Engineer: The target is the molybdopterin synthase catalytic subunit from Agaricomycetes.

Target sequence: MSLKPESSVDASLHTEQVSCVLTHSDLDVQRIIASVQDGAAGATAVFIGTTRNSFKVTRLEYQAYSALAIKTMAAVVQHAIAGASRSEHHTQNSVQPIIKCSVHHRLGSVPIGEPSIVIAVSSPHRKEAFVACEAILEDVKRTAQIWKREYYAGEDESAGEWKANA

Starting minibinder: RSLRLTLPPPLPPDDGVDLDAVAREMARRLRERPGIRATVFPEGGRVVADLDVDPSVSLADASLDARFAYAAALDRDLDERARR

Predicted structure:
């Protein structure tokens, strides 16, 4: 039985506060940003990772072990939320420092200039939103079971290695 | 051809993971891949895979197969513990 074919599939995991999505569809940045809006949010932090035109790269391919990757993404987000709560305990015990988080990662072939990941975090205050957004980005890239491969113009288009999501 | 992978630990940190069992399951899955011979063992809190890869198999494909096998083994370990 092949190790790969059924593993890299669309997946999602949602709670009231957290949305994690792996999808082969284009990422709808504006809809993702809207999904974390809330009347109590004074700030929304957003990260958009795009495939950039670097030397000879024509596209990226992403594959994931989706069944675990989606759980890892959710755990990363919960860890970042917990980190923000510890920062707030000094000043306001009853304030929810993070309101909503959404993390969408695209799978399959991603053309130059198209988003591969979108992270949106809403919070009453900007500092907590940016801290959580950055923590989520760093931890997803380091730990989620999502791998990328660069494809190059030229003679050996299969030369790229599968790498951790960077 | 040879390739060594040092696989990342799970997040969040999980002291319940049986790394020996994960390594055995990873190796079992890799034995099903034609053209790859794998020695898989825990070392320093991480799983290490030494791959010997036939010329007909790309190192990129072998690397990806190993990463999928590791992820599947971790997911199995997690699922088995959740059912206990």

Analyst: All structures and changes in binding discussed here are computed, and none is confirmed by measurement.

Engineer: The first round makes R67Q, in the binder's second helix. What happens?

Analyst: Predicted binding is reduced. The binder's R67 lies against the target's W147, and glutamine keeps that contact. The difference may be the positive charge, which lets arginine form a cation-π interaction with an aromatic ring.

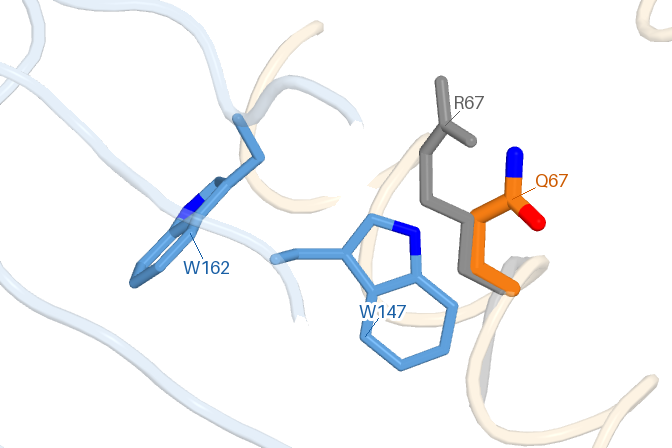
R67Q beside the target's W147 and W162, with the old side chain gray, the new one orange and target residues blue. The close-ups each come from a single predicted structure, whose polar contacts are dashed; some don't hold up in repeat predictions, and the text doesn't count them.

Engineer: What about L30P in the first helix, with S63V in the second?

Analyst: Predicted binding is essentially unchanged, so neither is kept. Binder position 30 has no stable contact either way, and valine gives up only the serine's faint touch on the target's W162. The binder's D65 also leaves the target's L3, apparently at little cost.

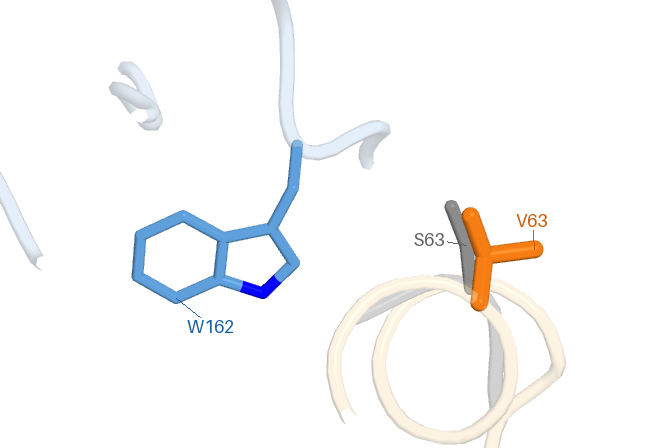
S63V and the target's W162.

Engineer: And D75E with L78N, both in the second helix?

Analyst: The calculation disfavors the pair. The binder's D75 rests against the target's Y65 and L68 and forms a salt bridge with its K71. The longer glutamate hydrogen-bonds to Y65 but loses the other partners, and the binder's D79 loses its bridge to K71 too. Asparagine at binder position 78 only grazes the target's L68, where leucine also grazed K71. Weaker engagement of that patch could explain the result, though either mutation may be responsible.

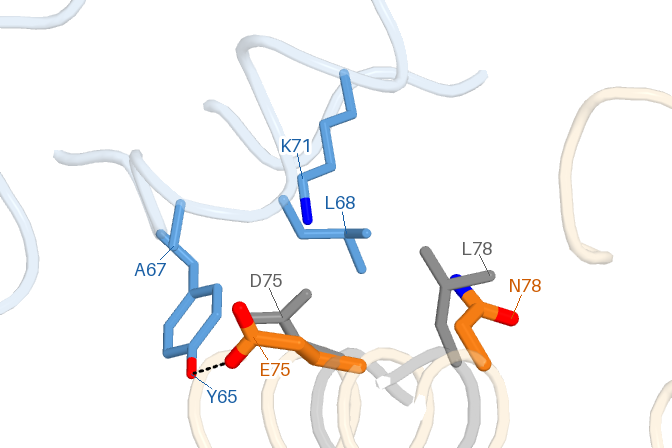
D75E and L78N with the target's Y65, A67, L68 and K71.

Engineer: How does E32L with D79A fare?

Analyst: It comes out about level in predicted binding and is set aside. Binder position 32, in the first helix, makes no lasting contact. Alanine at 79 removes the salt bridge to the target's K71, and the binder's D65 again leaves the target's L3. That bridge seems dispensable, perhaps because the binder's D75 still pairs with the same lysine.

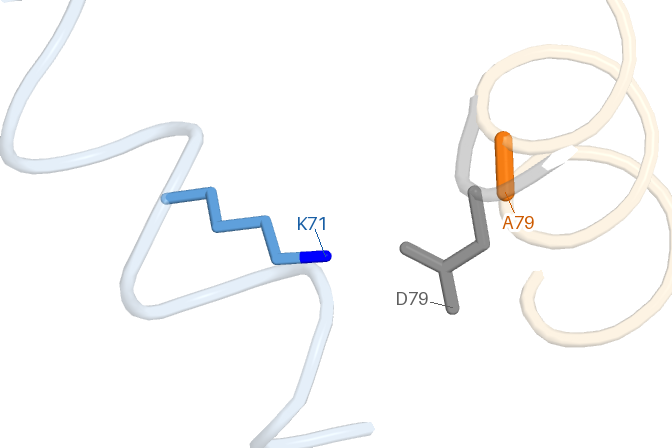
D79A and the target's K71.

Engineer: Next are D65T and A71N, in the second helix.

Analyst: This design is predicted to bind far worse, and no reliable bound structure emerges. In the running best, the binder's D65 contacts the target's L3, while A71 nestles against the target's Y65 and Q145. Asparagine may be too big for that spot, but the two mutations cannot be separated here.

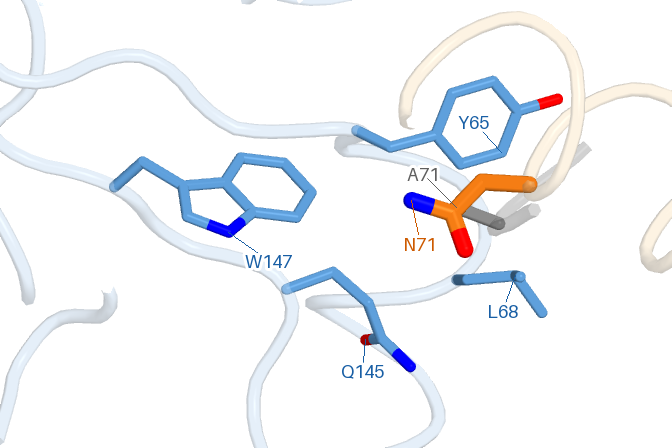
A71N among the target's Y65, L68, Q145 and W147.

Engineer: What do D61N and A72L do in that same helix?

Analyst: They sharply reduce predicted binding. Binder position 61 goes from no stable contact to brushing the target's W162, and leucine at 72 meets the target's Y65, as alanine did. The binder's D75 gains a hydrogen bond to Y65 but leaves the target's L68, and its D65 leaves the target's L3. The bulkier leucine may shift the helix, though removing the charge at 61 could also matter.

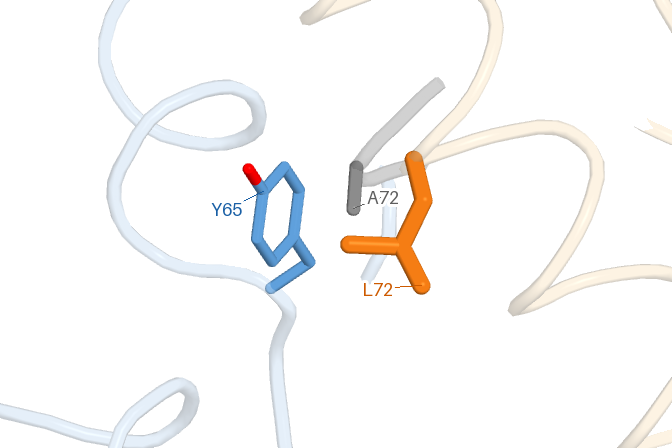
A72L against the target's Y65.

Engineer: And F68L alone, midway along the helix?

Analyst: It is strongly disfavored by the calculation, which cannot place the binder with confidence. The binder's F68 reaches the target's K4, S7, A64, Y65 and W147. Leucine is hydrophobic too, but it is shorter and branched, so I infer that this pocket demands a suitable reach and shape.

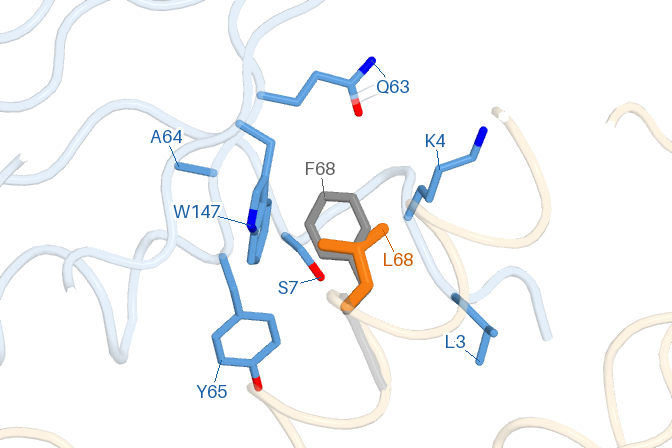
F68L, laid onto the earlier design's pose, with the target's L3, K4, S7, Q63, A64, Y65 and W147.

Engineer: How about the neighbors L64V and D65K?

Analyst: Predicted binding is much reduced. The binder's L64 lies against the target's K4, W147 and W162. Valine keeps the tryptophans but trades K4 for L3 and K163, while lysine at binder position 65 hardly reaches the target's L3.

The binder seems to shift. Its F68 loses the target's S7 and A64, its D79 loses the salt bridge, and its R29 approaches the like-charged target K4. New contacts from binder P12 to target A75, and a hydrogen bond from binder S58 to target E161, apparently do not compensate. Either mutation could drive this.

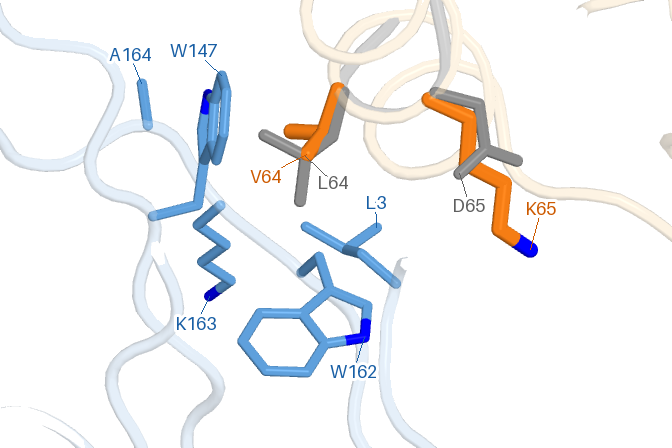
L64V and D65K, with the old binder laid onto the new pose, near the target's L3, W147, W162, K163 and A164.

Engineer: What does R67H give?

Analyst: A design predicted to bind worse. Histidine still meets the target's W147, while the binder's D65 loses the target's L3. Histidine is shorter than arginine and mostly uncharged, which fits the idea that this tryptophan prefers a cation.

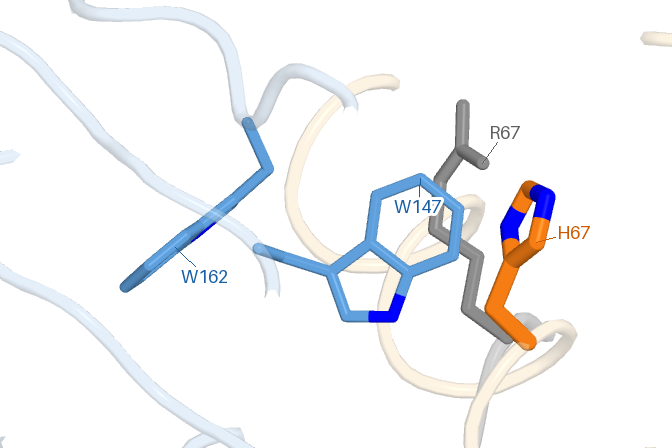
R67H beside the target's W147 and W162.

Engineer: And D61F with D65M?

Analyst: The pair is disfavored by the calculation. Neither new side chain settles on the target, and binder position 65 loses its contact with the target's L3. That contact has gone before without harm, so it explains little. Two acidic groups are exchanged for hydrophobic ones that find nothing to pack against.

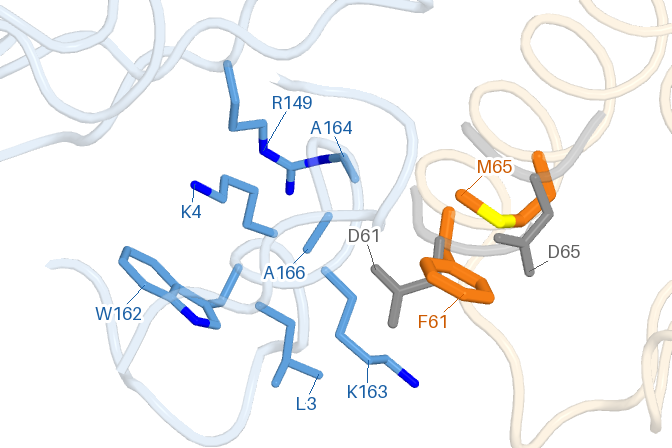
D61F and D65M near the target's L3, K4, R149, W162, K163, A164 and A166.

Engineer: What comes of G44D, in a loop, with A60S, in the second helix?

Analyst: Predicted binding is improved, and this becomes the running best. The binder's A60 only skimmed the target's R149, G160, E161 and W162. Serine sits against E161 and hydrogen-bonds to the backbone of W162, and the binder's D61 gains a salt bridge with the target's R149. These polar links plausibly secure this end of the helix. Binder position 44 makes no stable contact, but an indirect contribution remains possible.

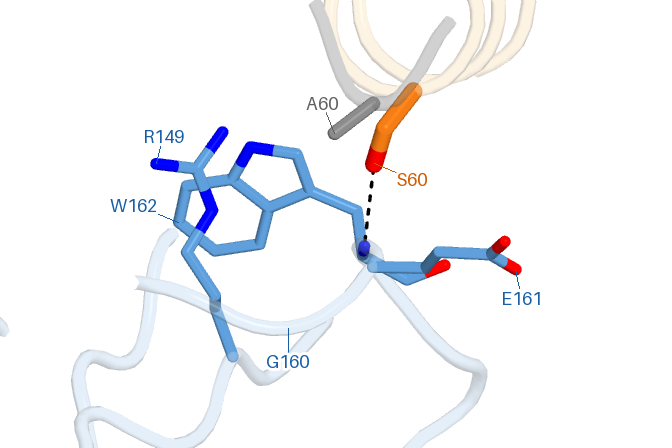
A60S with the target's R149, G160, E161 and W162.

Engineer: On that design, what does R67M do?

Analyst: It lowers predicted binding. Methionine contacts the target's W147, as glutamine and histidine did, yet all three fall short of arginine. Even a long, flexible side chain is not enough, which again suggests that the charged guanidinium group matters.

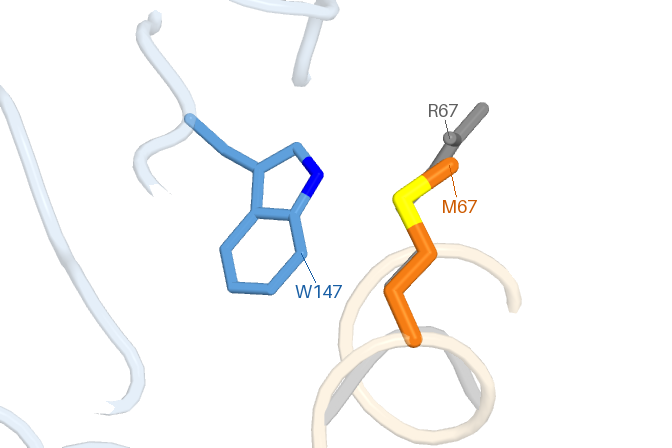
R67M against the target's W147.

Engineer: And A71I by itself?

Analyst: The design is predicted to bind far worse, with no dependable placement on the target. Isoleucine puts branched bulk where the binder's alanine fits against the target's Y65 and Q145. Together with the earlier asparagine variant, this suggests there is room for only a very small side chain.

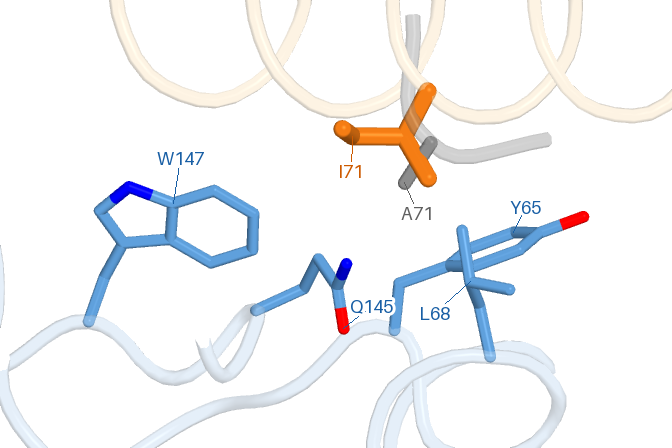
A71I among the target's Y65, L68, Q145 and W147.

Engineer: How does S60L compare with the running best?

Analyst: Its predicted binding is reduced. Leucine spreads over the target's R149, G160, E161 and W162, and the binder's L11 picks up the target's V76. However, the hydrogen bond to the W162 backbone disappears, as does the bridge from binder D61 to target R149. Those polar interactions seem worth more here than added packing.

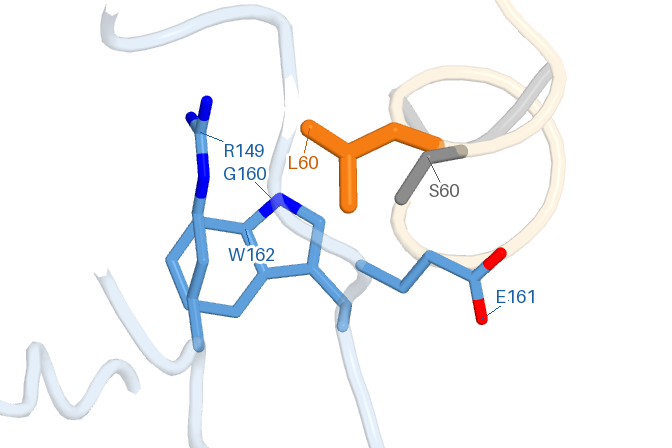
S60L with the target's R149, G160, E161 and W162.

Engineer: What about D14L, in the binder's proline-rich loop?

Analyst: The calculation favors it, and it joins the running best. The aspartate had no stable contact, whereas leucine packs against the target's L68, and the binder's P13 now meets the target's A75. A hydrophobic side chain probably helps the loop settle onto this target helix.

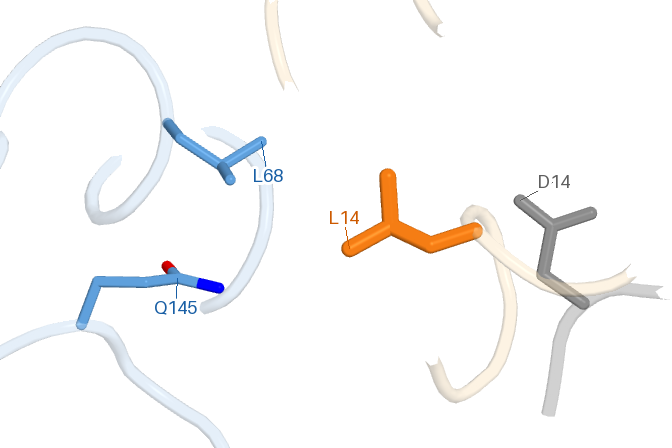
D14L, with the old binder laid onto the new pose, near the target's L68 and Q145.

Engineer: Now P12D in that loop, with A49V in the third strand?

Analyst: Predicted binding stays about the same, and the running best stands. At binder position 12, proline had no stable contact and aspartate only brushes the target's H79. Position 49 makes none either way. The binder's L11 gains the target's A75 and V76, while its P13 and L14 lose the target's A75 and L68, so the changes may cancel.

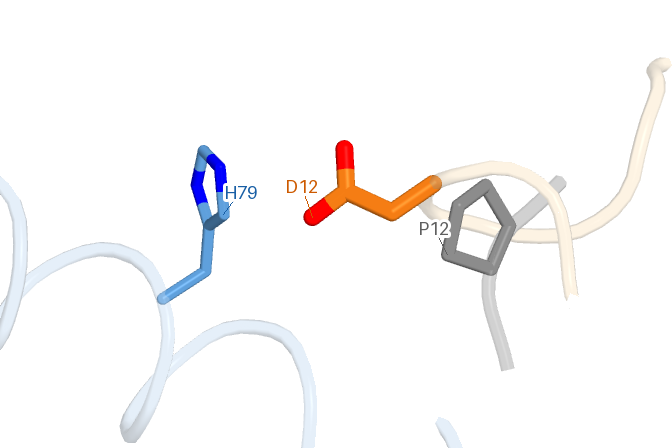
P12D and the target's H79.

Engineer: And P12D paired with L3Q, in the binder's first strand?

Analyst: Again the calculation shows no real change, and neither is kept. Neither position holds a contact before or after. The same exchange appears, with the binder's L11 gaining the target's A75 and V76 as its P13 and L14 let go. P12D is the shared mutation, so it probably moves the loop into a comparably useful arrangement.

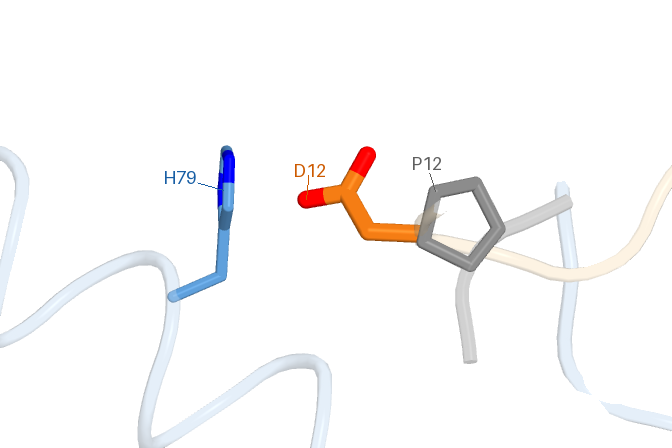
P12D near the target's H79.

Engineer: What happens with F68M and L78I, in the second helix?

Analyst: This design is predicted to bind better and becomes the running best. Methionine keeps the phenylalanine's contacts with the target's Q63, A64, Y65 and W147, while releasing its L3, K4 and S7. Unbranched and flexible, it may fit where leucine could not. Isoleucine at binder position 78 only grazes the target's L68 and no longer its K71.

Elsewhere, the binder's L14 moves from the target's L68 to K71 and T72, its P13 leaves the target's A75, and its L64 leaves the target's K4. The contacts do not clearly explain the gain, and neither mutation can take sole credit.

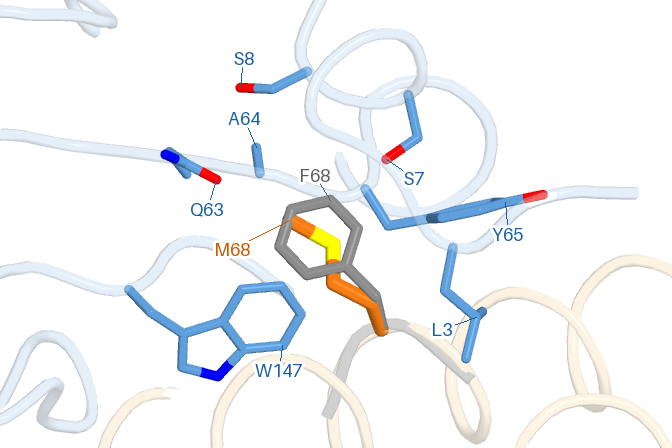
F68M with the target's L3, S7, S8, Q63, A64, Y65 and W147.

Engineer: Which design is best overall?

Analyst: That one, carrying D14L, G44D, A60S, F68M and L78I. It is predicted to bind far better than the start, with a confidently modelled interface.

Final sequence: RSLRLTLPPPLPPLDGVDLDAVAREMARRLRERPGIRATVFPEDGRVVADLDVDPSVSLSDASLDARMAYAAALDRDIDERARR

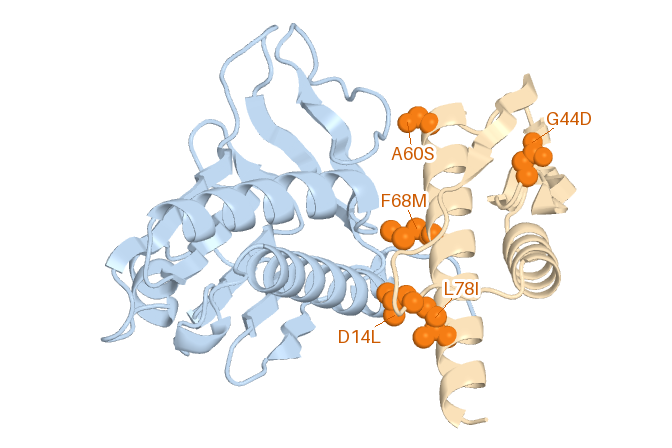
The whole final complex, with the target pale blue, the binder pale orange and side chains that differ from the start as orange spheres.

Engineer: So what does this target want from a binder?

Analyst: The predictions favor a helix fitted closely against the target's Y65, W147 and W162. On the binder, that means leucine at 64 and arginine at 67 against W147, and methionine or phenylalanine at 68. They favor alanine at 71 and probably at 72, where the helix passes close to Y65.

At one end, they favor the binder's S60 bonding to the target's W162 backbone and D61 pairing with the target's R149. At the other, the binder's L74 covers the target's L68 and D75 pairs with the target's K71, while the bridge from binder D79 looks optional. In the binder's loop, L11 meets the target's T143, and leucine is favored over aspartate at 14.

They argue against replacing the binder's R67 with an uncharged residue, adding bulk at 71, or putting leucine at 60 or 68. With less certainty, since these mutations come in pairs, they also discourage enlarging 72, shortening 64, lengthening 75 and making 61 and 65 hydrophobic.